Engineer: The target is an SRPBCC family protein from Polyangiaceae, with this sequence: MDEVHVNVYIHAPVARVFEIVSDHESFMRAEDGTRTKLVRPGTAERNGLGALREVQVRSGIRGLEEITAFERPSSFAYRLRETTLPIRHHGGLLRFIPRGEGTQVDWSSRFEVTLPLVARPVEILTRQITKVAFSEMLFVAKARLEAEPR

The starting design is a 90-residue minibinder: SREAVVAAIRKNKAAFKKSTKLSKKAFELMAKLVEVMIEDEFNEDDDPDNDPIVQFYESLSPKELEILRKALKLYLADFAKYLKLVAASL

Predicted complex (target, then binder):
Amino acid sequence: MDEVHVNVYIHAPVARVFEIVSDHESFMRAEDGTRTKLVRPGTAERNGLGALREVQVRSGIRGLEEITAFERPSSFAYRLRETTLPIRHHGGLLRFIPRGEGTQVDWSSRFEVTLPLVARPVEILTRQITKVAFSEMLFVAKARLEAEPR
Amino acid sequence: SREAVVAAIRKNKAAFKKSTKLSKKAFELMAKLVEVMIEDEFNEDDDPDNDPIVQFYESLSPKELEILRKALKLYLADFAKYLKLVAASL
């Protein structure tokens, strides 16, 4: 069982940080090849509980994630239901904690690599790449949010 | 060991540069990211505020962040090969 944990401080109000990060099609979209499509809206909010987001990268890697908990503006959780990767996902959680005039964003994810013969090196690599991906997405959002007029 | 990891990084850096067409700045940022990822793997401090990868991203200018982001998207397979070579050297 591997766990990734990333913490980033964003100097912006919690409501705005939550709004940007929970906008699934925008937050997880990259200009050069990552595409996120909301294939099913949530039951109460479009991006909330029960929403299904499909993430596809240019390399053909695909994942289908369900929003399994949604507490605006404090937290949301998700579970990877389908993927082309050799992993079993046990859950992801984002928490948004007001701190001073800004927001501490805490992102965690738990998963296993399902490849038996090369598991240890692949687990290390997967954990590190996941930390890099989470950091990149949060720092892109940070740059956007901190550039907004007050 | 940390020394073995550092030696493996240096040993494989030239081969990685030769296999890609990254600009000098993009290559430097990716190479530094690999060093930081290894530092994070050997980090004994569990303090969430002492995260070498997060600290590295925090140190980047907006321009540097964009350069690194594009480089990783374009050369993800080559980056993964470099990391595998480093791991195999251990």

How does it sit on the target?

Analyst: Every structure and binding outcome here is a computer prediction, with nothing measured. The binder lies mainly along the target helix that begins at Pro121. Binder Leu33, Met37, Ile53 and Tyr57 surround target Val132, while binder Val54, Tyr57, Glu58 and Leu65 cover target Phe139. Binder Asp40 and Asp51 form salt bridges with target Lys131, as binder Glu41 does with target Arg127. Target Glu31 pairs with binder Arg69 but also lies near the like charge of binder Glu66.

Engineer: What happens in the first trial, with binder asparagine 12 to serine?

Analyst: Computed binding goes up, and this becomes the current lead. Asn12, in the first helix, has no stable target contact, and serine only grazes target Leu125. Elsewhere, binder Val5, Met37 and Glu41 gain packing against target Ile124, Ile129 and Gln128 respectively, while binder Leu83 leaves target Leu125. A smaller side chain may let the neighboring helices settle more snugly.

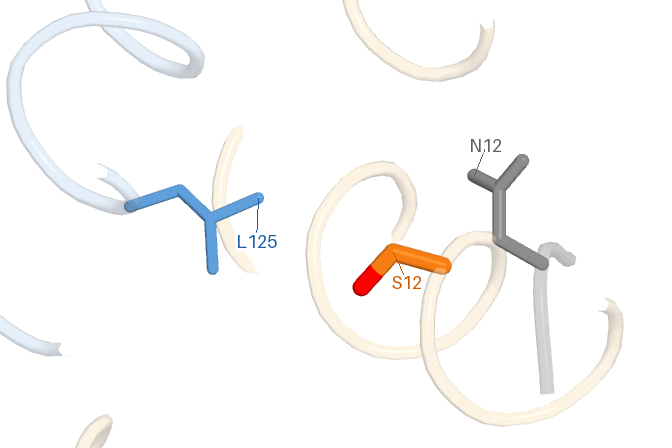
Asparagine 12 to serine beside target Leu125, with the old binder laid onto the new pose, the old side chain gray, the new one orange and the target blue. Throughout, dashed lines are the polar contacts of just the one model drawn; only those that persist from model to model count as bonds in the text.

Engineer: How about isoleucine 53 to asparagine with leucine 83 to asparagine?

Analyst: Computed binding drops sharply, and no reliable bound arrangement emerges. In the current lead, Ile53 rests against target Lys131 and Val132, and Leu83 against target Pro86 and Val122. Burying polar amides on these largely nonpolar surfaces is probably costly, though either mutation could be responsible.

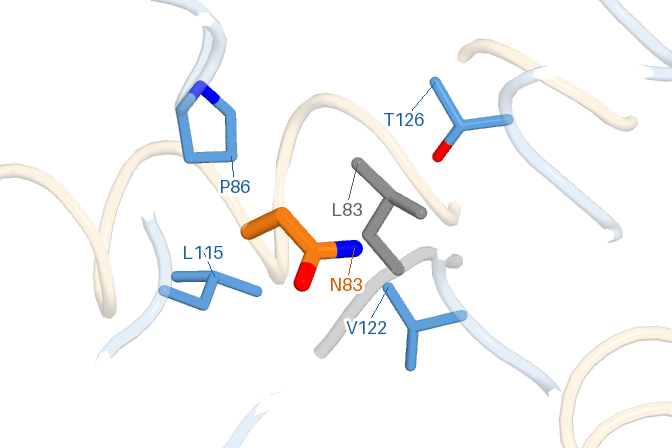
Leucine 83 to asparagine, laid onto the earlier design's pose, with target Pro86, Leu115, Val122 and Thr126.

Engineer: And methionine 37 to arginine with glutamate 41 to lysine, in the second helix?

Analyst: Computed binding goes far down, leaving the binder's placement uncertain. Met37 normally lies against target Gln128, Ile129 and Val132, while Glu41 pairs with target Arg127 and hydrogen-bonds to target Gln128. The new positive charges would plausibly be repelled by target Arg127 and Lys131.

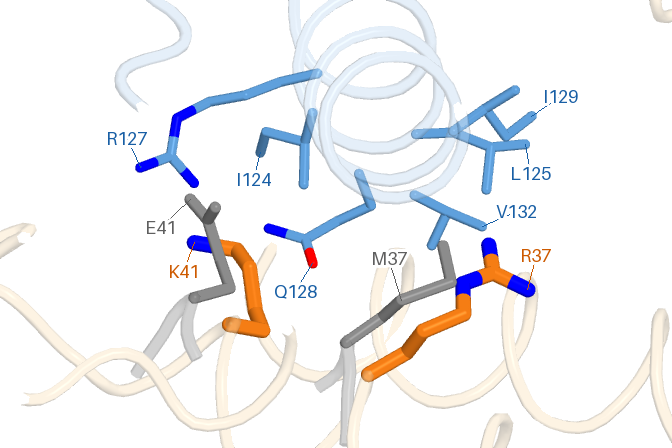
Methionine 37 to arginine and glutamate 41 to lysine, with target Ile124, Leu125, Arg127, Gln128, Ile129 and Val132.

Engineer: What comes of lysine 63 to glutamate with leucine 68 to histidine, in the fourth helix?

Analyst: Computed binding is about level, so the current lead stays. Position 63 holds no lasting target contact with either residue, and histidine gives up only leucine's faint touch on target Glu136. Packing gained and lost elsewhere may balance out.

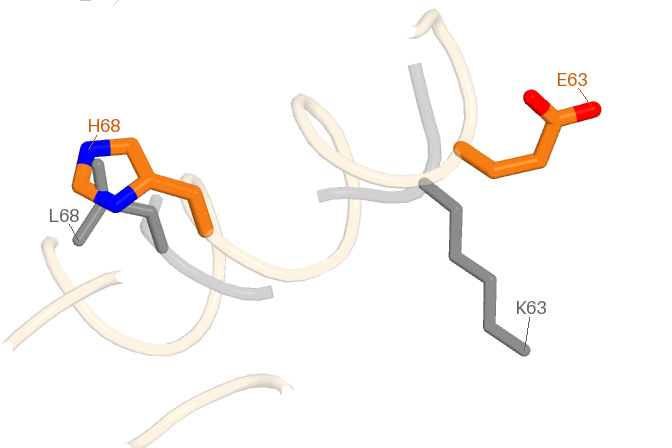
Lysine 63 to glutamate and leucine 68 to histidine, with no target residue near enough to draw.

Engineer: What does alanine 80 to proline do?

Analyst: It leaves computed binding essentially unchanged and is not kept. Proline sits against target Ile61, which alanine hardly reaches, but the added contact brings no evident benefit here.

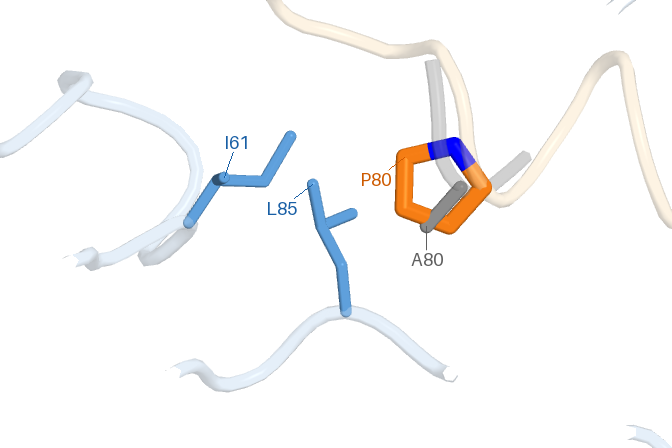
Alanine 80 to proline, with target Ile61 and Leu85.

Engineer: How does valine 54 to isoleucine fare with arginine 69 to serine?

Analyst: Computed binding goes up by a wide margin, and both mutations join Ser12 in the current lead. Val54 contacts target Val8 and Phe139, whereas isoleucine keeps only Phe139. Ser69 gives up arginine's salt bridge to target Glu31 and hydrogen-bonds to target Glu136, which also gains a salt bridge from binder Lys73. Binder Glu66 no longer sits close to target Glu31. Better charge pairing could explain the gain, but neither mutation is tested alone.

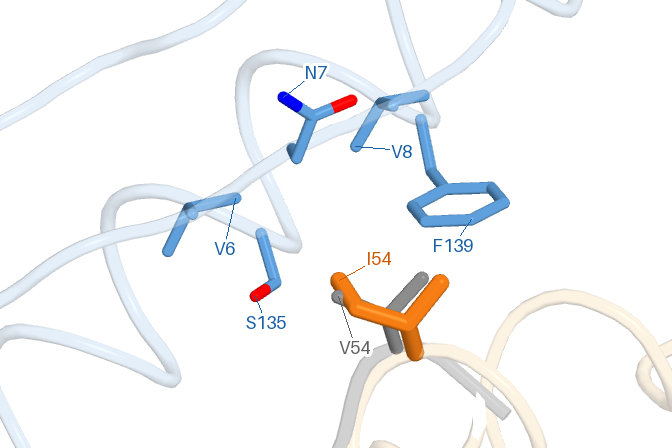
Valine 54 to isoleucine, with target Val6, Asn7, Val8, Ser135 and Phe139.

Engineer: What about alanine 15 to leucine, in the first helix?

Analyst: Computed binding falls steeply. Neither residue makes a sustained target contact, so direct contacts don't explain it. Binder Tyr75 does lose target Ile129, which suggests that the extra bulk disturbs the binder's own packing.

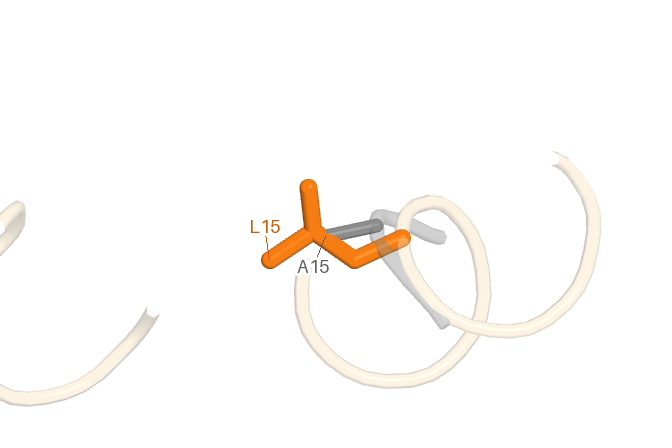
Alanine 15 to leucine, with no target residue close enough to show.

Engineer: And valine 5 to tryptophan with glutamate 41 to methionine?

Analyst: That pair sends computed binding far down. Position 5 trades target Ile124 for Leu125, and binder Ala8 comes off target Pro121. Met41 still meets target Ile124, but loses glutamate's salt bridge to target Arg127 and hydrogen bond to target Gln128. The missing polar bonds, the bulky tryptophan or both may outweigh the contacts gained elsewhere.

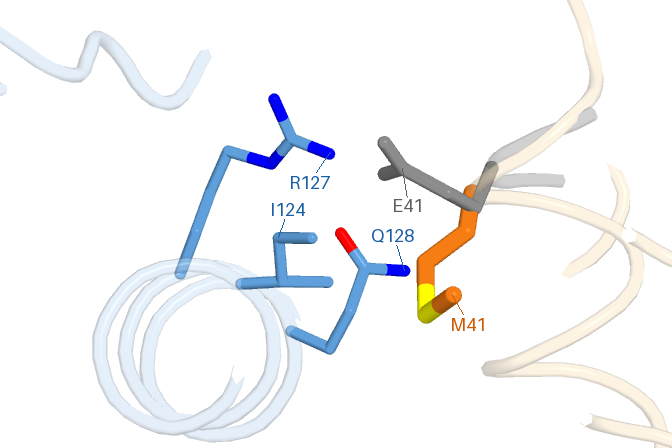
Glutamate 41 to methionine, with target Ile124, Arg127 and Gln128.

Engineer: What happens with leucine 68 to phenylalanine plus alanine 80 to proline?

Analyst: Computed binding rises, and the current lead takes on both. Phe68 brushes target Val132, where leucine has no persistent contact, and Pro80 turns alanine's glancing contacts with target Ile61 and Leu85 into fuller packing. Binder Tyr57 gains a hydrogen bond to the backbone of target Val132, and binder Leu65 reaches target Val140. Proline alone made no clear difference, but that was on an earlier lead, so the credit cannot go to phenylalanine with certainty.

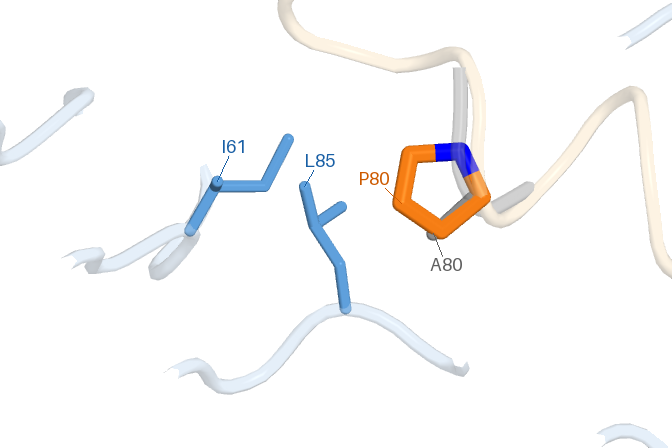
Alanine 80 to proline, shown beside target Ile61 and Leu85.

Engineer: How about valine 5 to alanine with serine 69 to alanine?

Analyst: Computed binding goes down heavily. Ala5 keeps target Ile124 but no longer reaches target Pro121. Ala69 still touches target Glu136 but has no hydroxyl to hydrogen-bond with it. Each mutation removes a plausibly useful interaction, and their shares can't be separated.

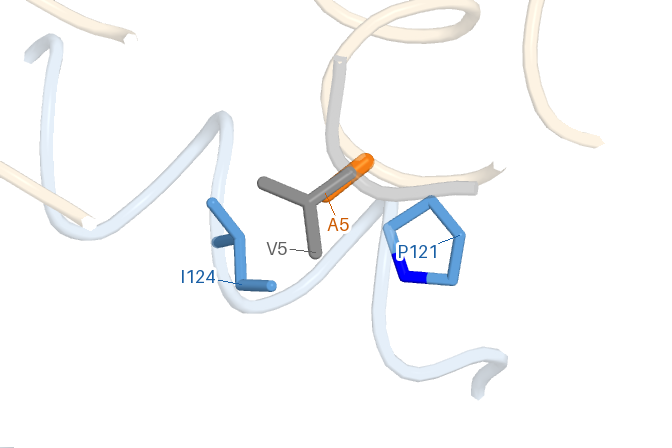
Valine 5 to alanine, with target Pro121 and Ile124.

Engineer: What does leucine 33 to arginine give?

Analyst: A large fall in computed binding, with no dependable pose. Leu33, in the second helix, belongs to the nonpolar cluster around target Val132. Arginine would likely bury a charge there, close to the already positive target Lys131.

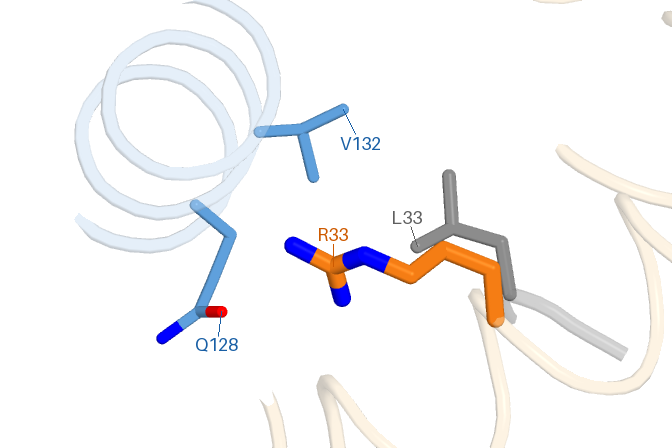
Leucine 33 to arginine, with target Gln128 and Val132.

Engineer: And glutamate 41 to glutamine with leucine 83 to serine?

Analyst: Computed binding is far lower, and the binder shifts on the target. Gln41 keeps target Ile124, but the salt bridge to target Arg127 becomes a hydrogen bond. Ser83 loses leucine's hold on target Leu115 and Val122. Both charge attraction and nonpolar cover are reduced, and either could account for the result.

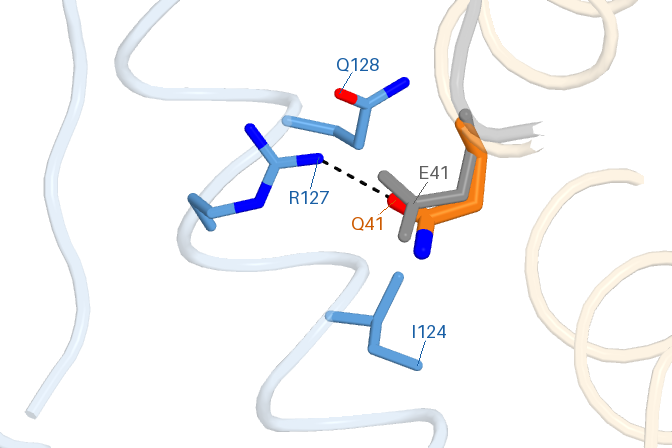
Glutamate 41 to glutamine, with target Ile124, Arg127 and Gln128.

Engineer: How does the trial of tyrosine 57 to leucine with alanine 87 to isoleucine turn out?

Analyst: Computed binding goes down, though less severely. Leu57 retains target Ser135 and Phe139 but loses target Glu136 and the hydrogen bond to the backbone of target Val132. Ile87 meets target Val122 more fully than alanine does, which apparently fails to make up for the missing ring and hydroxyl.

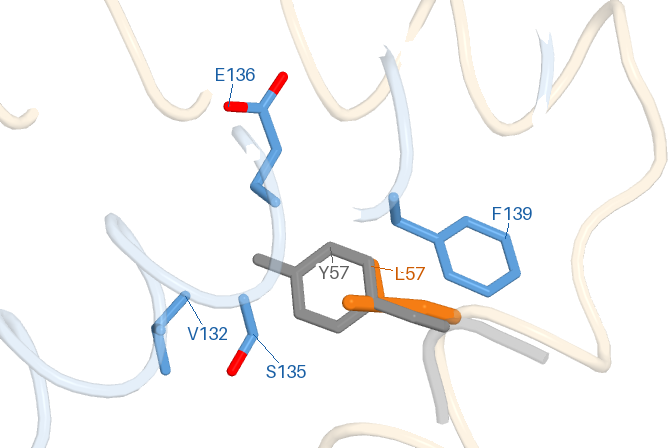
Tyrosine 57 to leucine, with target Val132, Ser135, Glu136 and Phe139.

Engineer: What about phenylalanine 79 to lysine, in the fourth helix?

Analyst: Computed binding plunges, and the pose moves. Phe79 covers target Leu125, Thr126 and Ile129, whereas lysine finds no stable partner on the target. Binder Val5, Leu65 and Tyr75 also lose contacts. This mostly nonpolar patch appears to anchor the binder, and a flexible, charged chain seems a poor substitute for the ring.

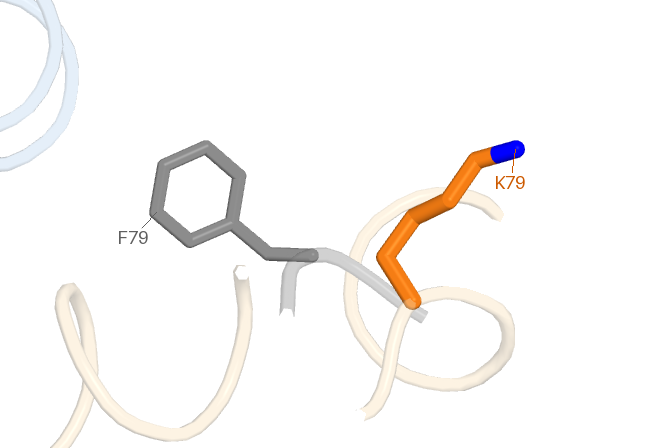
Phenylalanine 79 to lysine, with the old binder laid onto the new pose and no target residue near enough to draw.

Engineer: And alanine 4 to tyrosine with serine 12 to tyrosine?

Analyst: Computed binding goes a long way down. Position 4 only skims target Pro121 with either residue. Tyr12 presses against target Leu125 and Ile129, well beyond serine's light touch, but binder Val5, Leu65 and Tyr75 lose target Pro121, Val140 and Ile129 respectively. The ring may crowd out its neighbors, consistent with the earlier gain from a smaller residue at 12, although Tyr4 could contribute.

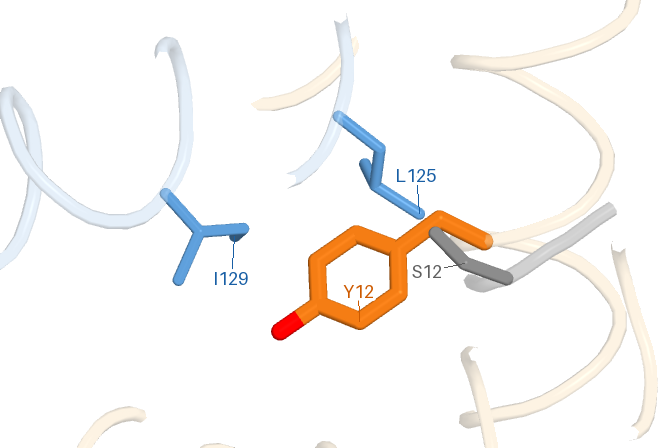
Serine 12 to tyrosine, with target Leu125 and Ile129.

Engineer: What follows from tyrosine 57 to alanine with leucine 76 to valine?

Analyst: Computed binding drops greatly, and the binder cannot be placed with confidence. In the current lead, Tyr57 spans the target helix from Val132 to Phe139, and Leu76 rests on target Ala133. Shortening both probably leaves gaps in the middle of the interface.

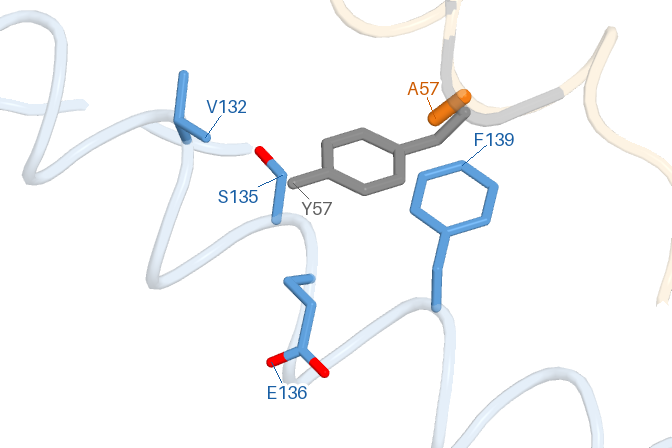
Tyrosine 57 to alanine, laid onto the earlier design's pose, with target Val132, Ser135, Glu136 and Phe139.

Engineer: Which design ranks highest overall?

Analyst: The one carrying asparagine 12 to serine, valine 54 to isoleucine, leucine 68 to phenylalanine, arginine 69 to serine and alanine 80 to proline. Its computed binding is far above the starting design's, and its interface is confidently predicted. Its sequence is: SREAVVAAIRKSKAAFKKSTKLSKKAFELMAKLVEVMIEDEFNEDDDPDNDPIIQFYESLSPKELEIFSKALKLYLADFPKYLKLVAASL

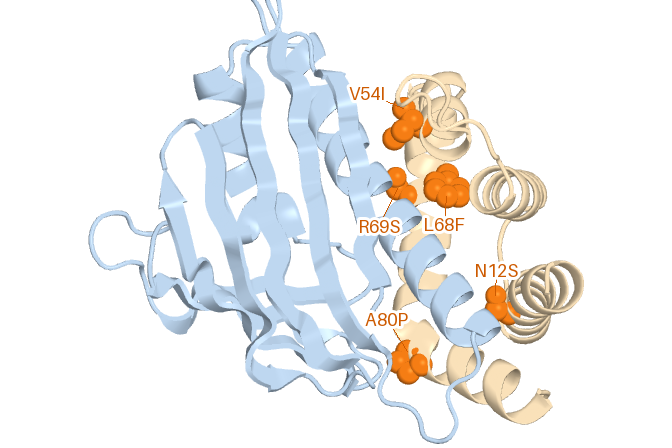
The whole final complex, with the target pale blue, the binder pale orange and the side chains that differ from the start as orange spheres.

Engineer: So what does this target want from a binder?

Analyst: The predictions favor nonpolar cover along the target helix: binder Leu33, Met37 and Ile53 around target Val132, binder Phe79 over target Leu125 and Ile129, and binder Ile54, Tyr57 and Leu65 around target Phe139, with the tyrosine also supplying a hydrogen bond. Binder Val5, Pro80 and Leu83 extend that cover. Single mutations support Leu33 and Phe79, while the case for the others rests on contacts and paired changes.

Around this core, they favor acidic binder residues at 40, 41 and 51 facing target Arg127 and Lys131, and a small hydroxyl at 69 with a positive charge at 73 facing target Glu136. They disfavor charged or polar replacements on the nonpolar patches, trimming the central side chains, and bulk at binder positions 12 and 15, where small residues seem to leave room for the rest of the interface to fit.